A small protein surface that mixes charged and greasy side chains poses a double problem: a binder must cover the hydrophobic patches while leaving each nearby charge with either water or a suitable partner. The target here, a sequence from a eukaryotic U-box domain-containing protein, presented such a surface, largely on loops. The binder was a nanobody.

Target sequence: EPPDDFFCPITTEVMSEPVMAADGQSYERSAIERWLATKSTSPLTGEALENTGLFPNYSLRRMIRQWQE

Starting nanobody: EVQLVESGGGLVQAGGSLRLFCAASGFKFRIRDVAWLRQAPGKRREWVADIRFRGITNYADSVKDRFTISRDNAKNTVSLQMNSLKPEDTAIYFCARVVNLLFFQDGGDEEGVDYWGQGTQVTVSS

Predicted structure:
Amino acid sequence: EPPDDFFCPITTEVMSEPVMAADGQSYERSAIERWLATKSTSPLTGEALENTGLFPNYSLRRMIRQWQE
Amino acid sequence: EVQLVESGGGLVQAGGSLRLFCAASGFKFRIRDVAWLRQAPGKRREWVADIRFRGITNYADSVKDRFTISRDNAKNTVSLQMNSLKPEDTAIYFCARVVNLLFFQDGGDEEGVDYWGQGTQVTVSS
Repeated sequence: EPPDDFFCPITTEVMSEPVMAADGQSYERSAIERWLATKSTSPLTGEALENTGLFPNYSLRRMIRQWQE
Repeated sequence: EVQLVESGGGLVQAGGSLRLFCAASGFKFRIRDVAWLRQAPGKRREWVADIRFRGITNYADSVKDRFTISRDNAKNTVSLQMNSLKPEDTAIYFCARVVNLLFFQDGGDEEGVDYWGQGTQVTVSS
């Protein structure tokens, strides 16, 4: 059973390309990119984000891939 | 088999309180967002409140400060505490499993829901 942290808060599925947003949370890249196309708020809290930057979460991606092996 | 079963509805005087429950089964409950929606006679179904899988809650303006949504991951239940009830709160209340926040969004949209309960009637008399 995957840890809860492996699931994207937007899609409710295990992430394949986790990226970190300005709220410090990781999301599936395609989902958060689509979210940020029309919104500037955190999907988890509804609070405004300081910026719309996204950074790959390589550590989380590695953990997810290892779990899937 | 996914199931959502609502309970706790009934008849109550204006100003009264009710607590609704939604029992979930057949899926990994603690990673899913759950919403309450309601449908008054002759109206479209409207979003009331939702609770994200990490516990963050959102409310429609019409019920804010009167309703409280909560979840118990150990019991696979979501509750809706409804206080200071008004006749306009009269509706069938549905528990719903959110499939994707992109379609559901903070205003509540039925397209973001993949399973519904059968509903529980709440009637508030004046």

Residues are numbered sequentially along each chain, not by an antibody scheme. All structures and binding changes were computed, and none was measured at the bench.

In the starting model, CDR1 of the nanobody lay against the target's acidic N-terminal stretch, touching P2, D4 and F7, and also reached T12. CDR2 met target D5, P9, Q25, L44 and T45. CDR3 covered target I10 and W35, beside the basic R34 and K39. Each design was made by mutating the best nanobody so far, the incumbent, and was compared with it.

## Design 1: F29->H

F29->H in CDR1 left predicted binding unchanged. The phenylalanine had no consistent partner, whereas the histidine rested against target E1. Its neighbours shifted too: binder R32 gained salt bridges to target E1 and D4 and contact with F7, while binder K28 and I31 lost their hold on the same stretch. These changes may have cancelled out, and the mutation was not kept.

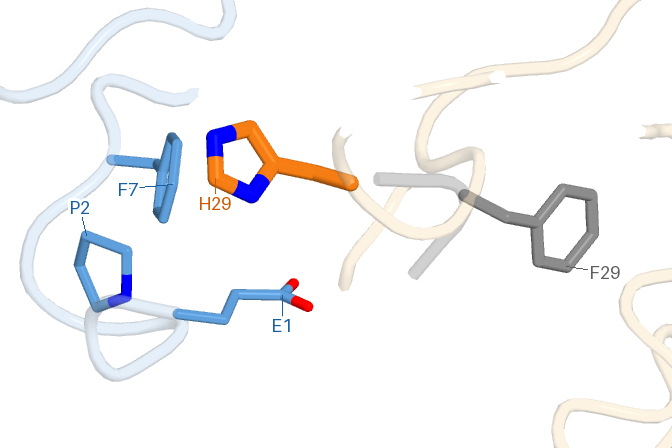
F29->H near target E1, P2 and F7, with the old binder laid onto the new pose, the old side chain in gray, the new one in orange and target residues in blue. In every panel, a dashed line is a polar contact in that particular model; the discussion ignores those that don't recur across predictions.

## Design 2: R54->V

R54->V in CDR2 made no appreciable difference to predicted binding. The arginine had formed a salt bridge with target D5 and a hydrogen bond with Q25 while lying against L44. Valine kept only the L44 contact, and binder Q105 also let go of target K39. The polar links may have been worth little more than the interactions with water they replaced. The incumbent stood.

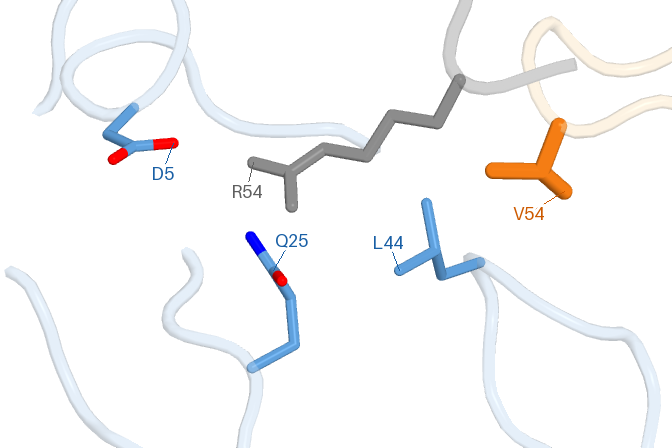
R54->V beside target D5, Q25 and L44.

## Design 3: I56->S

With I56->S in CDR2, predicted binding was reduced. Isoleucine had covered target L44 and T45, and the serine variant could not be placed reliably on the target. A small polar side chain is plausibly a poor cover for the nonpolar part of this loop. Isoleucine was retained.

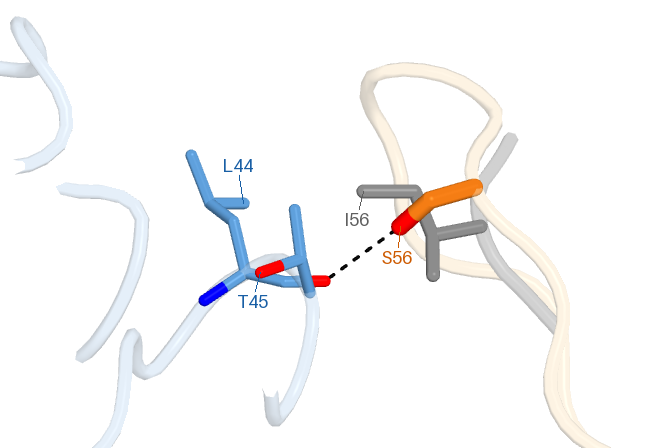
I56->S beside target L44 and T45.

## Design 4: K28->R

The CDR1 mutation K28->R was expected to leave affinity as it was. Arginine preserved the lysine's hydrogen bond to the backbone of target P2 and added packing and a salt bridge with D4. At target K39, a salt bridge from binder D106 replaced the contacts of binder Q105. The added ion pairs brought no evident benefit, and the mutation was dropped.

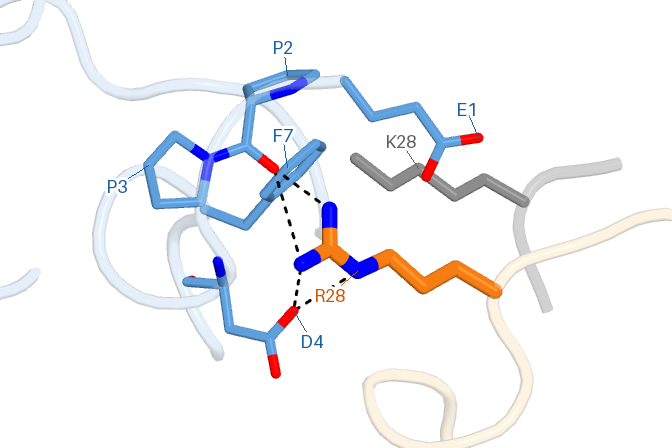
K28->R with target E1, P2, P3, D4 and F7.

## Design 5: K28->N + I56->Y + L101->M

Predicted binding was unchanged by K28->N + I56->Y + L101->M, one mutation in each CDR. N28 hydrogen-bonded to target E1 instead of the P2 backbone, and Y56 covered target L44 and T45 as isoleucine had. M101 moved its side-chain packing from target I10 to W35 but kept the backbone-to-backbone hydrogen bond with I10. Elsewhere, binder R32 gained hydrogen bonds to target T12, and target K39 exchanged its hydrogen bond with binder Q105 for a salt bridge with binder D106. Each replacement seems to have done comparable work, and none was carried forward.

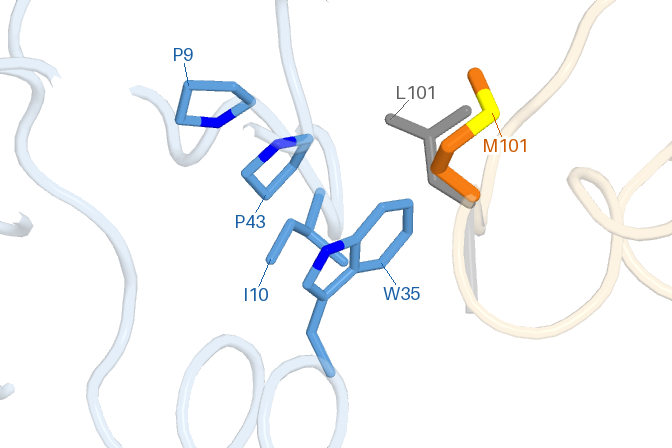
L101->M among target P9, I10, W35 and P43.

## Design 6: R30->K

R30->K in CDR1 gave neither a predicted gain nor a loss. Lysine reproduced the arginine's salt bridge with target D4 and also lay against that residue, suggesting that either cation could serve here. The incumbent kept its arginine.

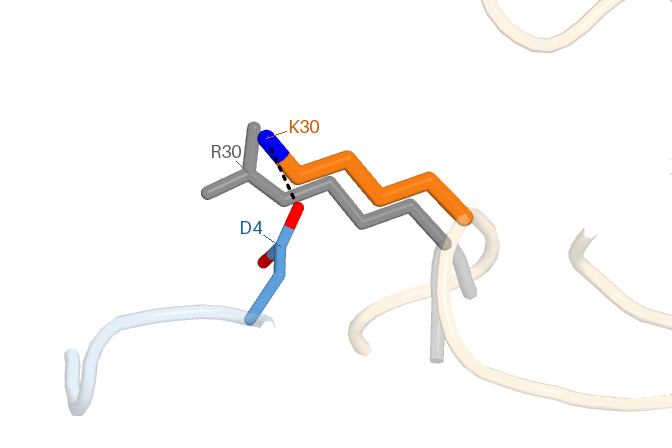
R30->K facing target D4.

## Design 7: I31->A + L102->I + Q105->Y

The combination I31->A + L102->I + Q105->Y produced a predicted loss. In the incumbent, I31 of CDR1 had touched target D4 and F7. In CDR3, L102 had nestled among target I10, R34 and W35, and binder Q105 had hydrogen-bonded to target K39. The variant gave no dependable model of the complex. Alanine removes hydrophobic surface, isoleucine branches closer to the backbone than leucine, and tyrosine adds bulk, so any of them could have contributed. All were discarded.

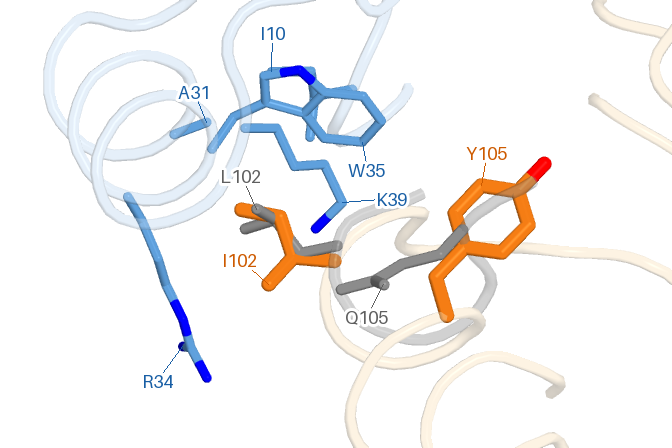
L102->I + Q105->Y with target I10, A31, R34, W35 and K39.

## Design 8: I56->V

After I56->V, predicted binding stayed level. Valine, one carbon smaller, still reached target L44 and T45, although binder Q105 lost contact with target K39. Set beside serine and tyrosine, this result suggested that position 56 needed some nonpolar surface more than an exact shape. The starting nanobody remained the incumbent.

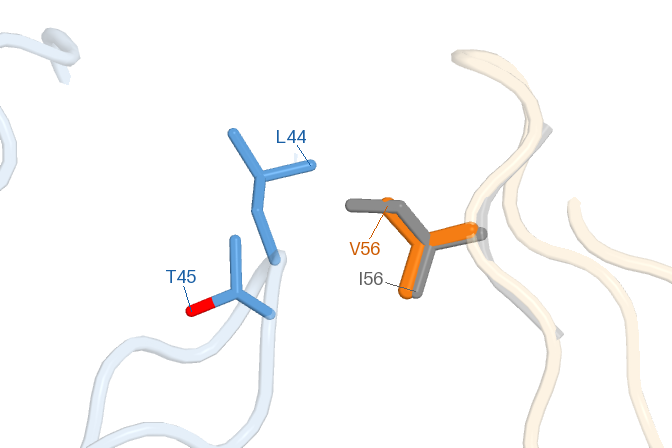
I56->V against target L44 and T45.

## Design 9: I31->Y

I31->Y was neutral for predicted affinity. Tyrosine kept the contact with target F7, gave up D4, and took over the hydrogen bond to the P2 backbone from binder K28. Binder F53 gained contact with target F7 and T12, binder R32 switched from packing to hydrogen bonding at T12, and binder I56 lost target T45. The interface apparently made room for the ring without profiting from it, and the mutation was not adopted.

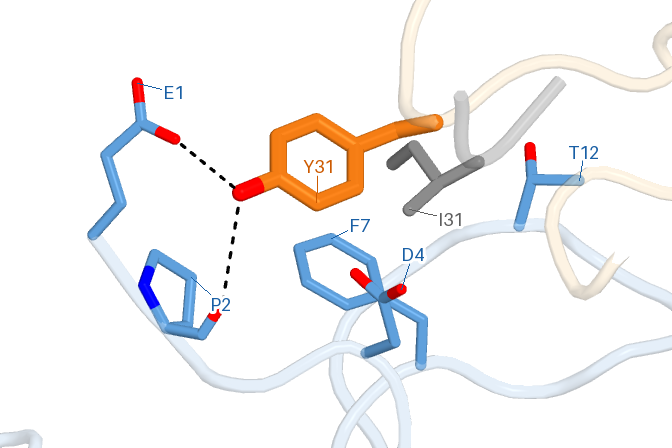
I31->Y near target E1, P2, D4, F7 and T12.

## Design 10: N58->K + V99->K

N58->K + V99->K improved predicted binding. Position 58 in CDR2 had no persistent target contact before or after, and position 99 in CDR3 only grazed target I10, T11 and T12 with either side chain. The contacts therefore did not explain the gain. Longer-range attraction between the added positive charge and a target of net negative charge was one possibility. Both lysines entered the new incumbent.

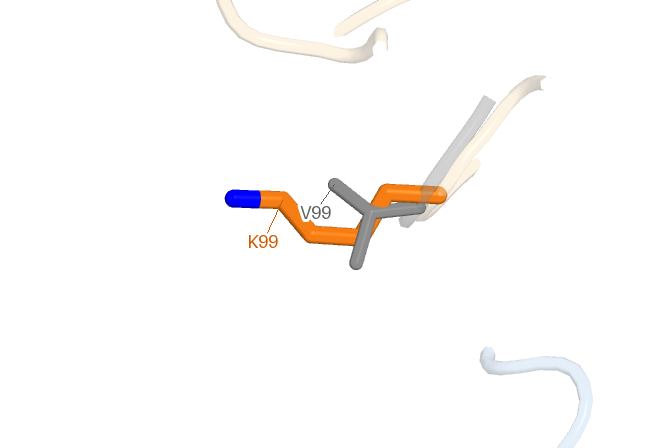
V99->K, with no target residue close enough to be drawn.

## Design 11: K28->N + R30->Y + R54->E

K28->N + R30->Y + R54->E was expected to reduce affinity sharply. In the model of the new incumbent, K28 formed salt bridges with target E1 and D4 and touched F7. Binder R30 also paired with D4, and binder R54 hydrogen-bonded to target Q25. The variant had no trustworthy placement. Removing three positive charges and adding a negative one near the acidic stretch probably weakened the attraction, although no single mutation could be blamed. The incumbent was retained.

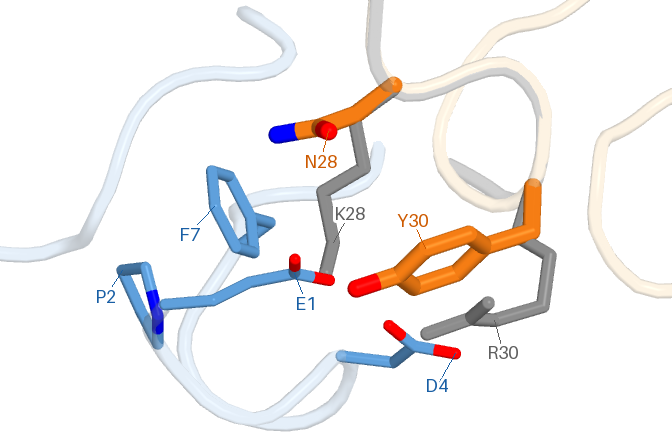
K28->N + R30->Y near target E1, P2, D4 and F7, with the variant laid onto the earlier design's pose.

## Design 12: F53->L

For F53->L in CDR2, predicted binding was essentially the same. Leucine maintained the ring's contact with target P9 and also reached L44, so an aromatic side chain did not appear necessary on this hydrophobic patch. The incumbent kept its phenylalanine.

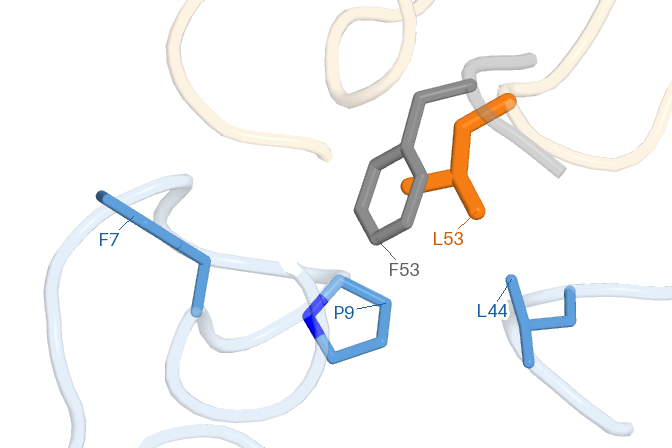
F53->L among target F7, P9 and L44.

## Design 13: R32->F + R52->A + L101->I

A large predicted loss followed R32->F + R52->A + L101->I. Binder R32 had rested on target T12, and R52 in CDR2 had hydrogen-bonded to the backbone of target P43. Binder L101 had held target I10 through both backbone and side chain. The new complex was too uncertain to interpret. Losing two arginines may have cost electrostatic attraction, and a beta-branched residue at 101 may have disturbed the backbone pairing, but these effects were not separated. The set was rejected.

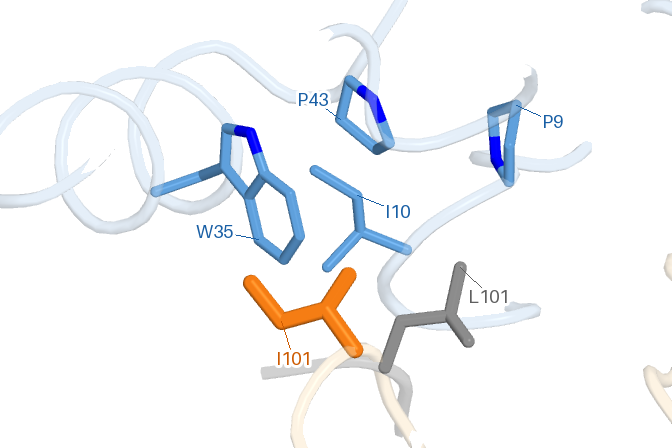
L101->I with target P9, I10, W35 and P43.

## Design 14: R30->S + K99->V

R30->S + K99->V did not alter predicted binding appreciably. Serine replaced the salt bridge to target D4 with a hydrogen bond, and the restored valine only brushed target T11 and T12. This hinted that K58 had mattered more than K99 in design 10, though the accompanying mutation at 30 prevented a clean test. The incumbent kept R30 and K99.

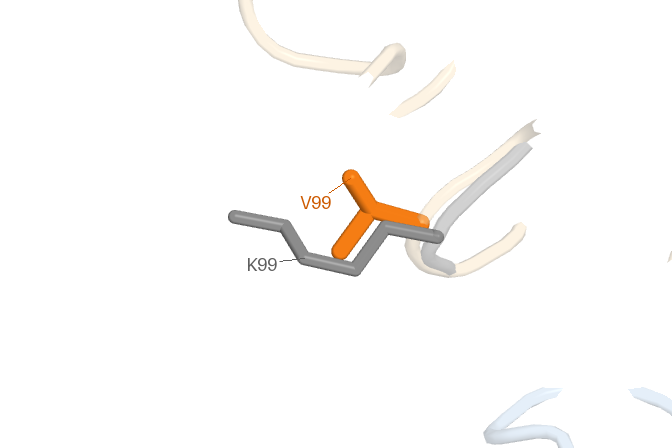
K99->V, with no target residue near enough to appear.

## Design 15: F103->D

F103->D in CDR3 was expected to enhance affinity. Neither side chain made a lasting contact with the target. Elsewhere, binder R54 recovered its salt bridge with target D5, and binder Q105 ceased to lie against target K39. These shifts offered no clear explanation. Aspartate may have suited a loop lying near the basic target residues R34 and K39, or favored a useful loop shape. The mutation was carried forward.

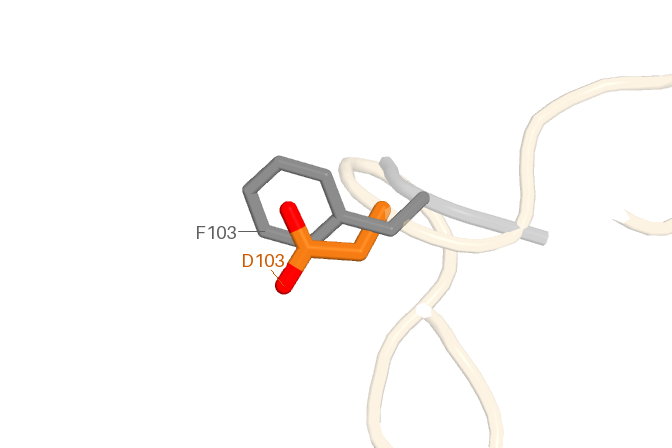
F103->D, with no target residue within drawing range.

## Design 16: R32->M + I56->H

R32->M + I56->H reduced predicted binding. Methionine touched target T12 as arginine had, but carried no charge. H56 left target L44, lying instead against T45 and G46 and hydrogen-bonding to the T45 backbone. Binder K99 gained a backbone hydrogen bond to target T12, and binder L101 reached target W35. Losing the charge at 32, the L44 contact at 56, or both may have outweighed these additions. Neither mutation was kept.

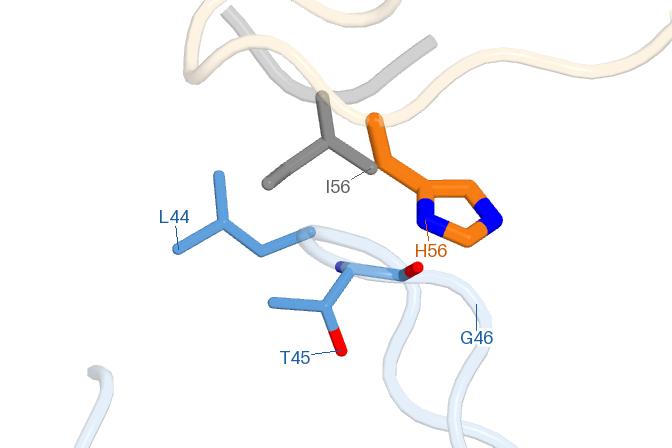
I56->H beside target L44, T45 and G46.

## Design 17: F29->H + F53->L + R54->Y

F29->H + F53->L + R54->Y brought a predicted gain. H29 settled against target P2 and F7, where phenylalanine had made no stable contact, and binder L53 extended from target P9 to D4 and F7. Y54 gave up the arginine's link to target Q25, replaced the D5 salt bridge with a hydrogen bond, and touched D4 as well as L44. Binder R30 engaged target E1 and lost its packing against D4, while binder K28 withdrew from target D4 and F7.

Broader packing over the N-terminal stretch was a plausible cause. F29->H and F53->L had each been neutral in earlier incumbents, but R54->Y was never tried alone, so the gain could have come from the tyrosine or from the combination. All three joined the incumbent.

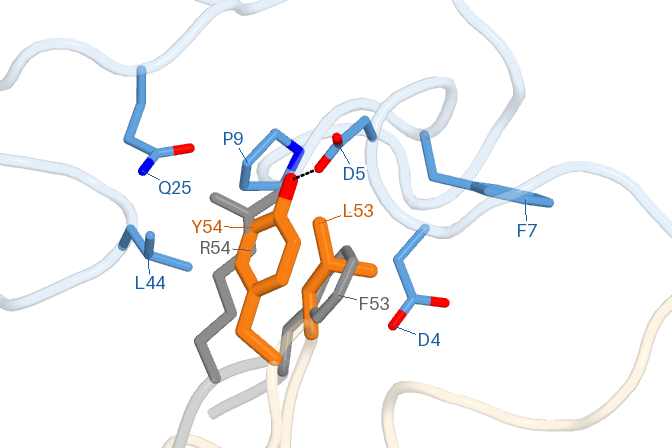
R54->Y + F53->L with target D4, D5, F7, P9, Q25 and L44.

## Design 18: L102->Y + D106->N

With L102->Y + D106->N in CDR3, predicted binding was unchanged. Tyrosine stayed against target R34 and W35, lost I10, and added contact with K39 and a hydrogen bond to T38. N106 hydrogen-bonded to target K39, where the aspartate had lacked a regular partner. Binder K58 also bonded to the backbone of target T45, and binder D103 paired with target R34. The new polar contacts may only have offset the lost I10 packing, and the incumbent stood.

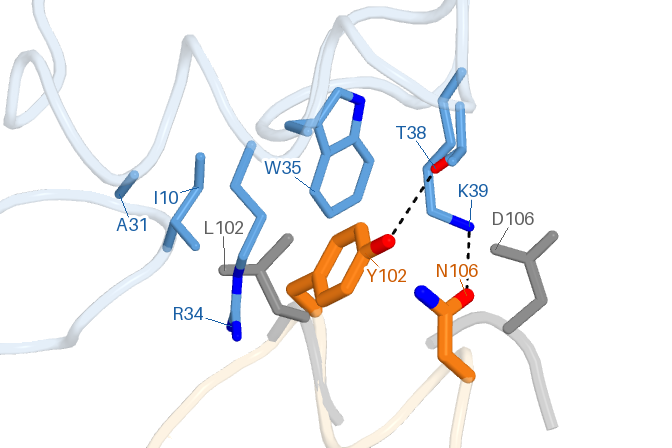
L102->Y + D106->N near target I10, A31, R34, W35, T38 and K39.

## The final design

Design 17 was the best overall, with a large predicted gain over the start and an interface modelled with moderate confidence. It carried F29->H + F53->L + R54->Y + N58->K + V99->K + F103->D.

Final nanobody: EVQLVESGGGLVQAGGSLRLFCAASGFKHRIRDVAWLRQAPGKRREWVADIRLYGITKYADSVKDRFTISRDNAKNTVSLQMNSLKPEDTAIYFCARVKNLLDFQDGGDEEGVDYWGQGTQVTVSS

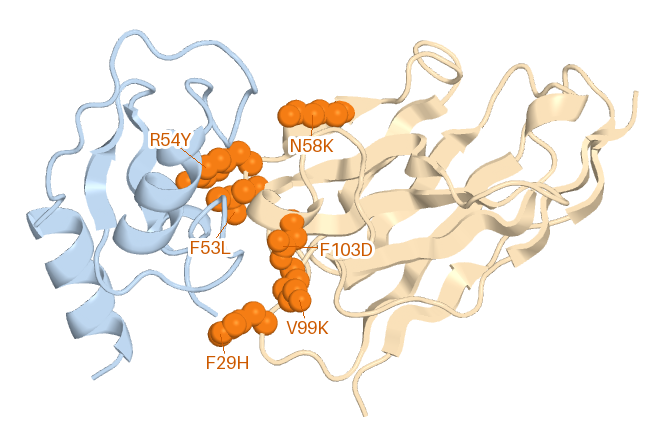
The whole final complex, with the target in pale blue, the binder in pale orange and the side chains that differ from the start as orange spheres.

## What this target wanted from a binder

At the target's N-terminal stretch, the predictions favored positive charge combined with packing. In the final model, binder R30 and R32 formed salt bridges with target E1 and D4, while binder H29, R32 and L53 covered target F7. Position 53 accepted either leucine or phenylalanine over target P9. Position 54 did not require a charge: arginine, valine and tyrosine could all reach target L44, and the best design used tyrosine, which also hydrogen-bonded to D5.

Across the rest of the site, the predictions favored nonpolar cover. Position 56 did best with a side chain able to lie on target L44, such as isoleucine or valine. In CDR3, L101 paired its backbone with target I10, and binder L102 sat among target I10, R34 and W35. Methionine at 101 and tyrosine at 102 were tolerated in combinations. Residues at the margins counted as well, since the K58 and K99 pair and D103 brought predicted gains with little or no direct contact.

The predictions argued against serine at 56 and against sets of mutations that removed several basic residues from CDR1 and CDR2, even though the charge at 28, 30 or 54 could be spared one at a time. Alanine at 31, an uncharged residue at 32, histidine at 56 and isoleucine at 101 or 102 appeared only in losing combinations and remained suspects. An extra salt bridge or hydrogen bond in a model was, by itself, a poor guide to predicted affinity.